The starting design is a 64-residue minibinder, two helices joined by a short loop, and it has no reliable modelled position on its target, a phage protein from Enterobacterales. All structures and effects described here are computed rather than measured.

Target sequence: MTPLMYERVRDMMVTQVLPATVITQPRYWRDTKQPKAAFVVFSPSGGSAIRKDLGSEYMVKVDVIGPKDSDSVADEIANLILSFVQDNPMPNDCIGHIENVGGFPRPMLSAEGRVVYSLLFACLYGE

Starting binder sequence: MSEEFRERLERLQRFERWFERFISRARRQAANDPEAAREVRRLERRLNRNLAQLARKVIEAAEQ

Structure prediction before any mutation:
């Protein structure tokens, strides 16, 4: 079975972008009870066929969730991801094209007091 | 030539090959649908902008 687009984006960012200390999760954030840990959560965020006969553009949401003891770590991770994607629109053979949508969003605060950035990417399959 | 130059040139070449295959398929699928053809041209413009960016990075690496 071919990995779904959000799984491809997760694998790419784990391999090429994120520090080893960042915890990544699919679909939903699950608090591991580590207040100093940062998380990045990868989920499908809809998408549309450009047309039925043209193939599909897949939207992937990437939620950056900072640690409880720092507001700036989420900023740093979000910037690292956005800068990498801007520089690498075809980061590997599995992702034909990836492009940020909406830029650098407003931060949110989780119920646990963590800074959250929800980033959005439009993706096309590679090989 | 530098390792950075080689890496960026390889990325550009991979993207060019993928882009040609993708857009050729999209154009064939849109052949009898003017609205779809317009959307393919819009997508092609987006992909061409990223191609130009990759090409600039190759040139910058070559000038180091």

Every substitution is in the binder. Each mutant is made from, and compared with, the best design up to that point, called the parent.

## Mutant 1

With Q to M at position 53, predicted affinity comes out ahead of the parent's. The binder now takes a defined position, with M53 of helix 2 resting against target P89. A flexible, nonpolar side chain plausibly suits the proline ring better than a polar amide does. M53 is carried forward.

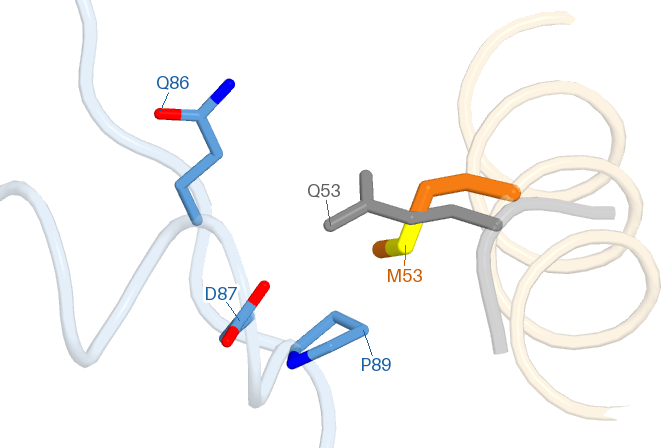
Q to M at position 53 near target Q86, D87 and P89, with the old side chain gray, the new one orange and target residues blue. Each close-up shows one of several predicted models, with close polar atoms joined by dashes; only those that persist from model to model count as bonds in the text.

## Mutant 2

For R to E at position 14, F to Y at 22 and A to F at 26, the computed change in binding is a large decrease. In the parent, R14 forms a salt bridge with target D93, F22 lies against target G55 and L124, and A26 grazes target L54. The mutant cannot be placed reliably. Charge repulsion at 14 or crowding at 26 could be responsible, but the three effects are not separated.

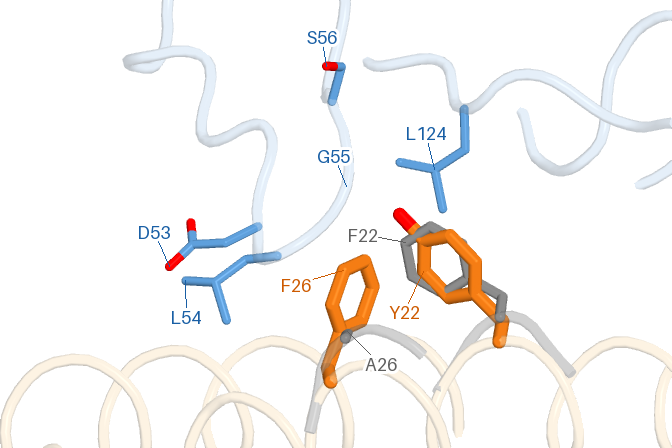
F to Y at position 22 and A to F at 26, with target L54, G55 and L124.

## Mutant 3

The prediction for W to F at position 18 is that binding is up. W18, in helix 1, contacts target M90, G96, H97 and L124 and hydrogen-bonds to the backbone of target Y125. Phenylalanine keeps M90, G96 and L124 but gives up the rest. The contacts alone do not explain the gain, although the smaller ring may fit more easily. F18 is kept.

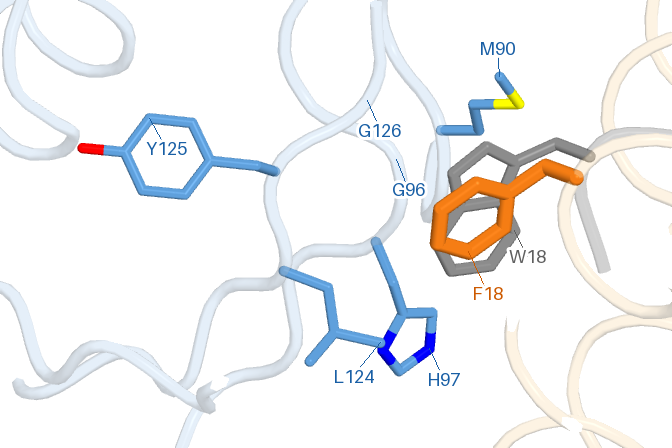
W to F at position 18, with target M90, G96, H97, L124 and Y125.

## Mutant 4

With F to N at position 22, A to F at 36 and K to H at 57, modelled association deteriorates sharply. The parent's F22 covers target G55 and L124, its A36 sits against target L54, and its K57 just reaches target D87. No dependable binding arrangement remains. Losing the nonpolar ring at 22 and adding bulk at 36 are both reasonable causes, and neither is isolated.

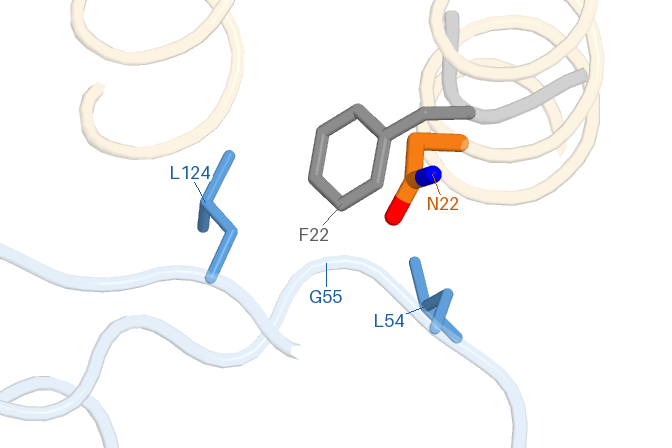
F to N at position 22, with target L54, G55 and L124.

## Mutant 5

For the mutant combining R to K at position 11, N to T at 50 and E to R at 60, expected affinity rises. K11 preserves the hydrogen bond to target N88, and position 60 makes no lasting contact in either form. T50, in helix 2, retains asparagine's contact with target P89 and hydrogen bond to target H97, and also packs against that histidine.

Binder R46 now meets H97 as well, while binder M53 leaves target D87. Threonine's pairing of a hydroxyl with a methyl may suit this partly polar patch, but the gain belongs to the set, and all three are retained.

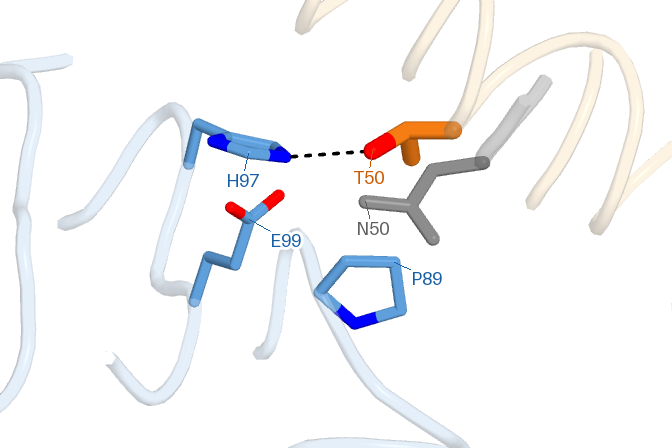
N to T at position 50, with target P89, H97 and E99.

## Mutant 6

Upon substitution of R to Y at position 14, R to M at 42 and L to Q at 47, the complex is predicted to form far less readily. The parent's R14 and R42 pair with target D93 and E57, respectively, and its L47 lies against target H97 and L124. The mutant has no settled position. It removes positive charges and makes a nonpolar contact polar at once, so the cause is unresolved.

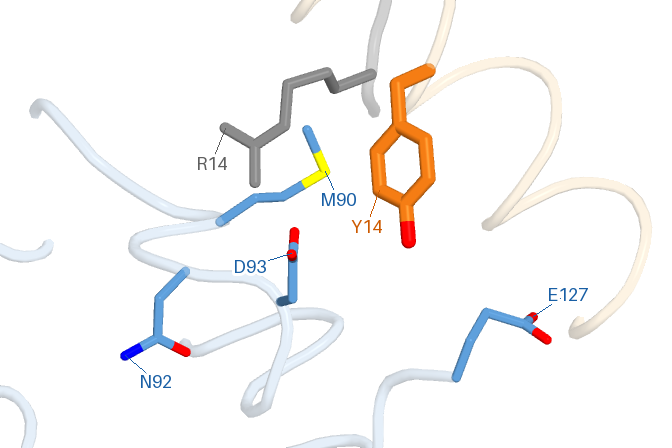
R to Y at position 14, with target M90, N92, D93 and E127.

## Mutant 7

With N to Q at position 48, computed affinity comes out about even with the parent's. Neither amide holds a contact with the target from this site in helix 2, so an extra methylene presumably has little to act on. The parent keeps N48.

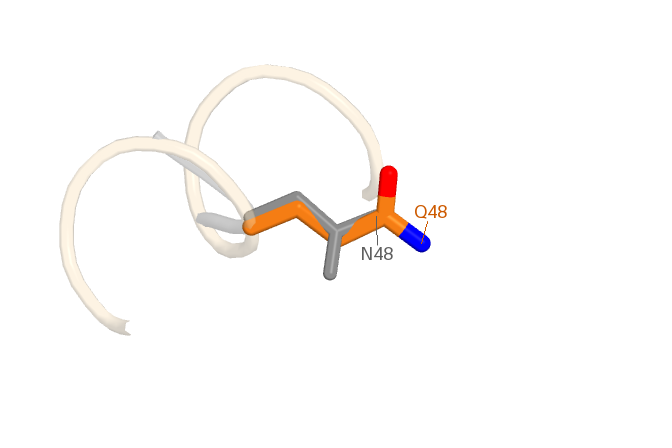
N to Q at position 48, with no target residue near enough to be drawn.

## Mutant 8

For F to Y at position 22, A to Q at 26 and E to A at 39, the predicted change in binding is an increase. Y22 maintains the aromatic contact with target L124. Where A26 has no stable partner, Q26 reaches target L54 and hydrogen-bonds to the backbone of target G55. E39 touches target I50 but lies near the like charge of target E57; A39 removes that likely repulsion and sits against target G55.

Binder L43 also settles onto target G55 and L124. The binder loses the salt bridge from R42 to target E57, and the packing of F18 against target G126 and of R46 against target H97. All three substitutions are carried forward, with no individual credit. Tyrosine is evidently tolerated at 22 here, which points toward the other substitutions as the trouble in mutant 2.

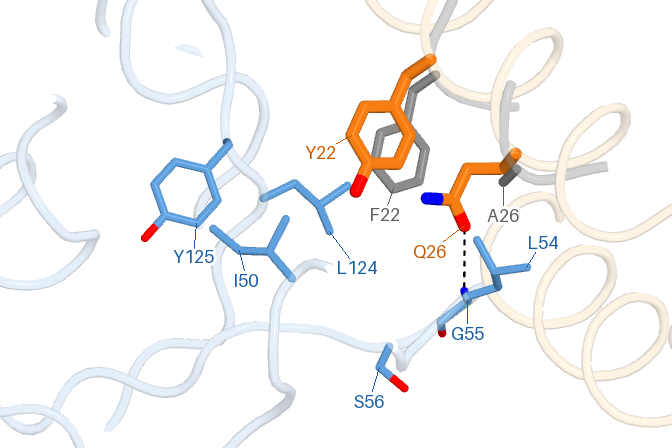
F to Y at position 22 and A to Q at 26, with target I50, L54, G55 and L124.

## Mutant 9

The prediction for N to G at position 32 is that binding is essentially flat. This residue lies in the loop between the helices and has no persistent target contact before or after. Any flexibility that glycine adds brings no evident benefit, and N32 stays.

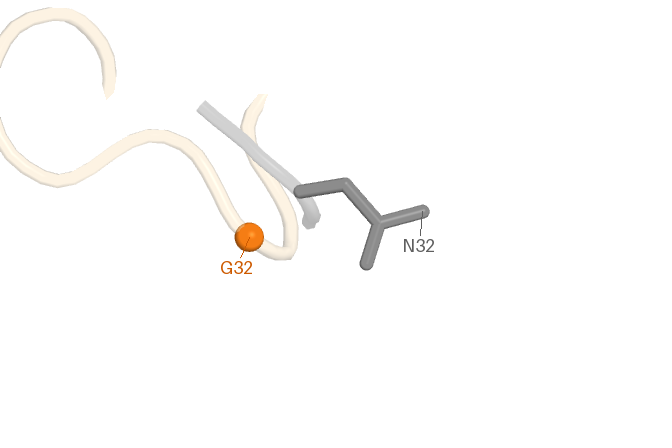
N to G at position 32, with no target residue close enough to appear.

## Mutant 10

With L to F at position 54, the modelled association of binder and target seems to deteriorate. Both side chains reach from helix 2 to target P89, so the contacts do not account for the loss. A rigid, wider ring may fit less well beside the proline. The binder retains leucine.

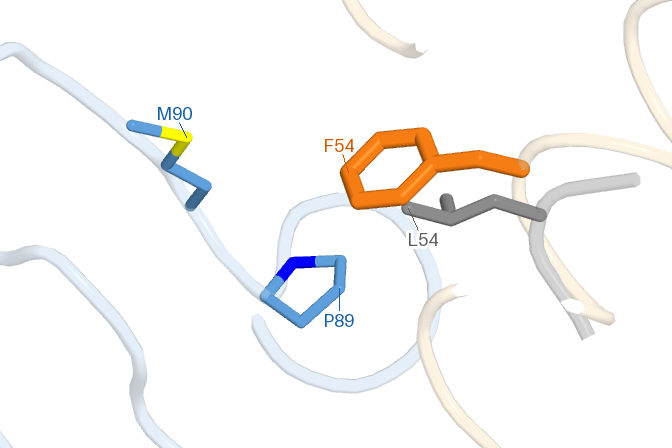
L to F at binder position 54, with target P89 and M90.

## Mutant 11

For A to E at position 30, expected affinity relative to the parent falls. A30, near the end of helix 1, brushes target L54, whereas glutamate finds no steady partner. New contacts from binder Q29 to target D53 and from binder R46 to target H97 do not compensate. A carboxylate may be poorly suited to a target loop bearing both a leucine and an aspartate. The substitution is dropped.

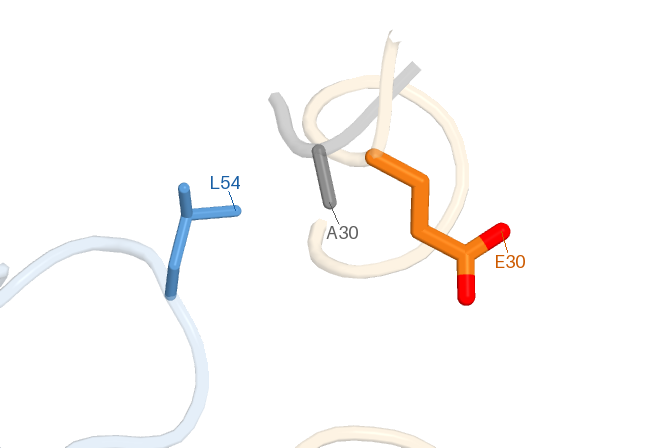
A to E at position 30, with target L54.

## Mutant 12

Upon substitution of Y to H at position 22, the complex is predicted to form less readily. Histidine still lies against target L124, but binder L43 loses its contact with target G55 while binder Q26 picks it up. The smaller, more polar ring probably covers the target leucine less effectively. Y22 remains.

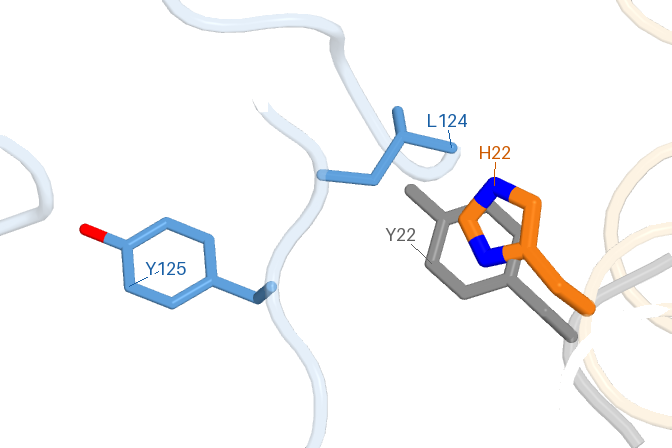
Y to H at position 22, with target L124 and Y125.

## Mutant 13

With Y to D at position 22, computed affinity comes out behind the parent's. Aspartate only skims target L124, which tyrosine packs against. Binder Q26 also loses its hold on target L54 and the G55 backbone, and binder L43 parts from G55. Together with the histidine result, this suggests that a large, mostly nonpolar ring at 22 supports the neighbouring contacts. The parent is unchanged.

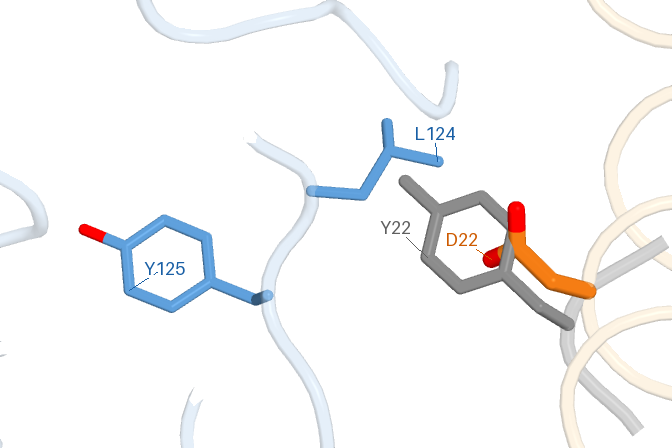
Y to D at position 22, with target L124 and Y125.

## Mutant 14

For Q to L at position 29, L to I at 43 and L to M at 54, the modelled change in binding is an increase. Each position keeps its target partners: L54 for position 29; G55, E57 and L124 for 43; and P89 for 54. Elsewhere, binder F18 regains target G126, binder R25 forms a salt bridge with target D53, and binder R46 hydrogen-bonds to target H97. Reshaped nonpolar contacts may seat both helices better, though the contributions cannot be separated. All three enter the parent.

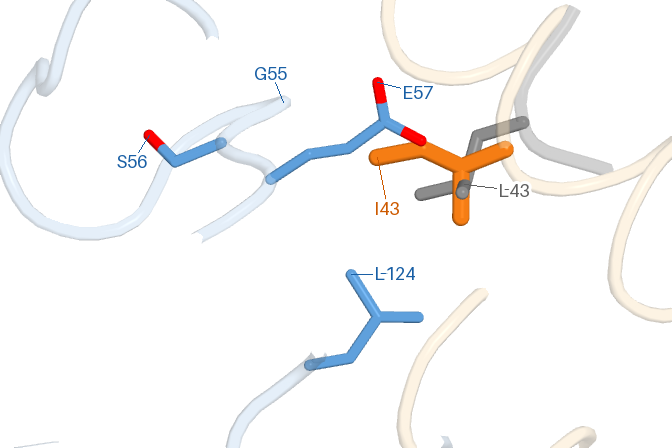
L to I at position 43, with target G55, S56, E57 and L124.

## Mutant 15

For R to S at position 14, the call is that predicted binding is roughly flat. The salt bridge to target D93 disappears, and serine makes only a glancing contact with target M90. The ion pair apparently adds little in this parent, perhaps because water competes for both charges. R14 is left in place.

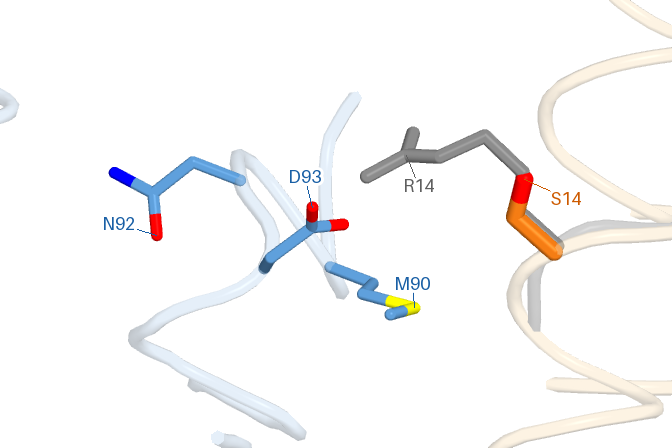
R to S at position 14, with target M90, N92 and D93.

## Mutant 16

With F to P at position 15, computed association deteriorates severely. F15 lies against target M90 and H97, while proline keeps only M90. Binder R8 loses its salt bridge to target D87 and binder K11 its hydrogen bond to target N88. New contacts from binder R14 to target P91 and N92, and from binder T50 to target M90, do not make up the difference. Proline removes the aromatic surface and lacks the backbone NH that a helix needs, so it probably distorts helix 1 as well. F15 stays.

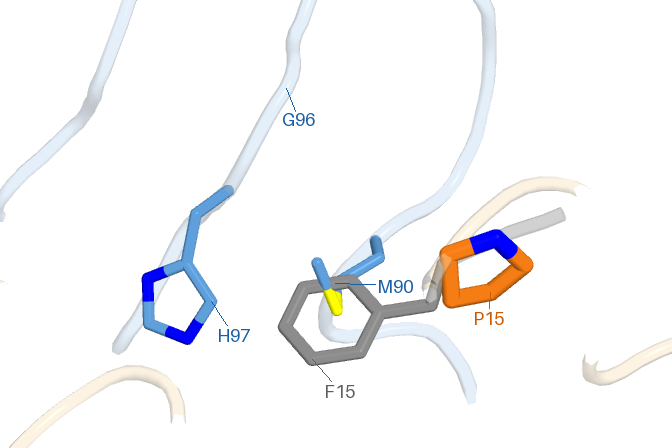
F to P at position 15, with target M90, G96 and H97.

## Mutant 17

For R to T at position 21, expected affinity stays about level with the parent's. R21, in helix 1, pairs with target E127, and the shorter, neutral threonine has no regular partner. This salt bridge also appears individually dispensable. The substitution is not adopted.

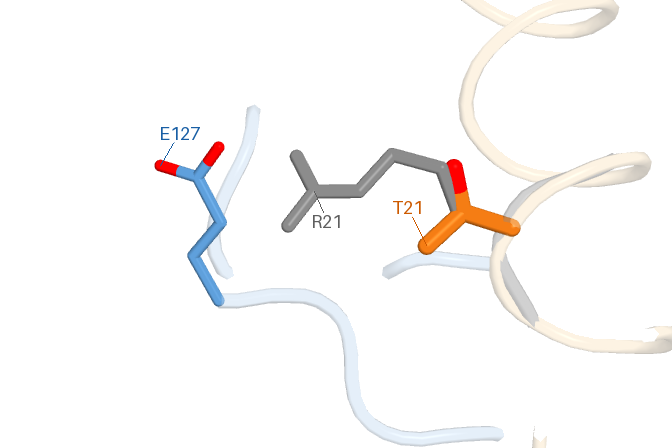
R to T at position 21, with target E127.

## The final design and the target's preferences

The best design is mutant 14, which has a confidently modelled interface and far better predicted binding than the start. It carries K11, F18, Y22, Q26, L29, A39, I43, T50, M53, M54 and R60.

Final binder sequence: MSEEFRERLEKLQRFERFFERYISRQRRLAANDPEAARAVRRIERRLNRTLAMMARKVIRAAEQ

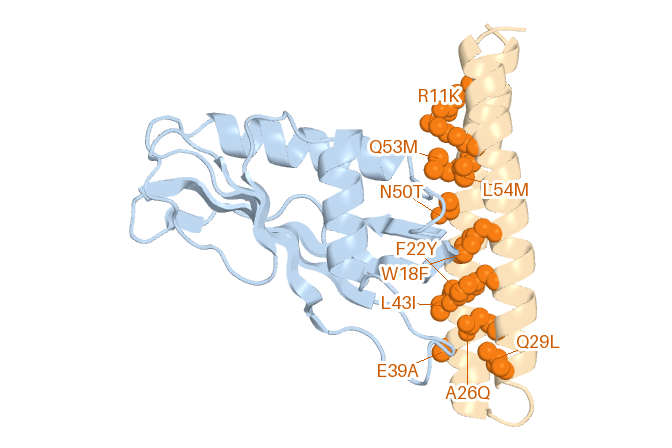
The whole final complex, with the target pale blue, the binder pale orange and side chains that differ from the start as orange spheres.

The predictions favor a largely nonpolar face spanning both helices. On helix 1, the aromatic F15, F18 and Y22 cover the target surface formed by M90, G96, H97 and L124, with phenylalanine preferred to tryptophan at 18. On helix 2, the aliphatic I43 and L47 meet target L124, the flexible M53 and M54 meet target P89, and T50 offers target H97 both packing and a hydrogen bond. Against the target loop at L54 and G55, the favored design places small residues at 36 and 39, leucine at 29 and a backbone-binding glutamine at 26, although the evidence for these choices comes from combined substitutions.

Around this face, binder R8, R25, R46 and K57 complement acidic target residues, while the salt bridge from either 14 or 21 can be removed at little predicted cost. The predictions disfavor proline at 15, smaller polar or charged residues at 22, glutamate at 30 and phenylalanine at 54. Less certainly, they also argue against bulky rings at 26 or 36, an acid at 14 or 39, and a polar residue at 47.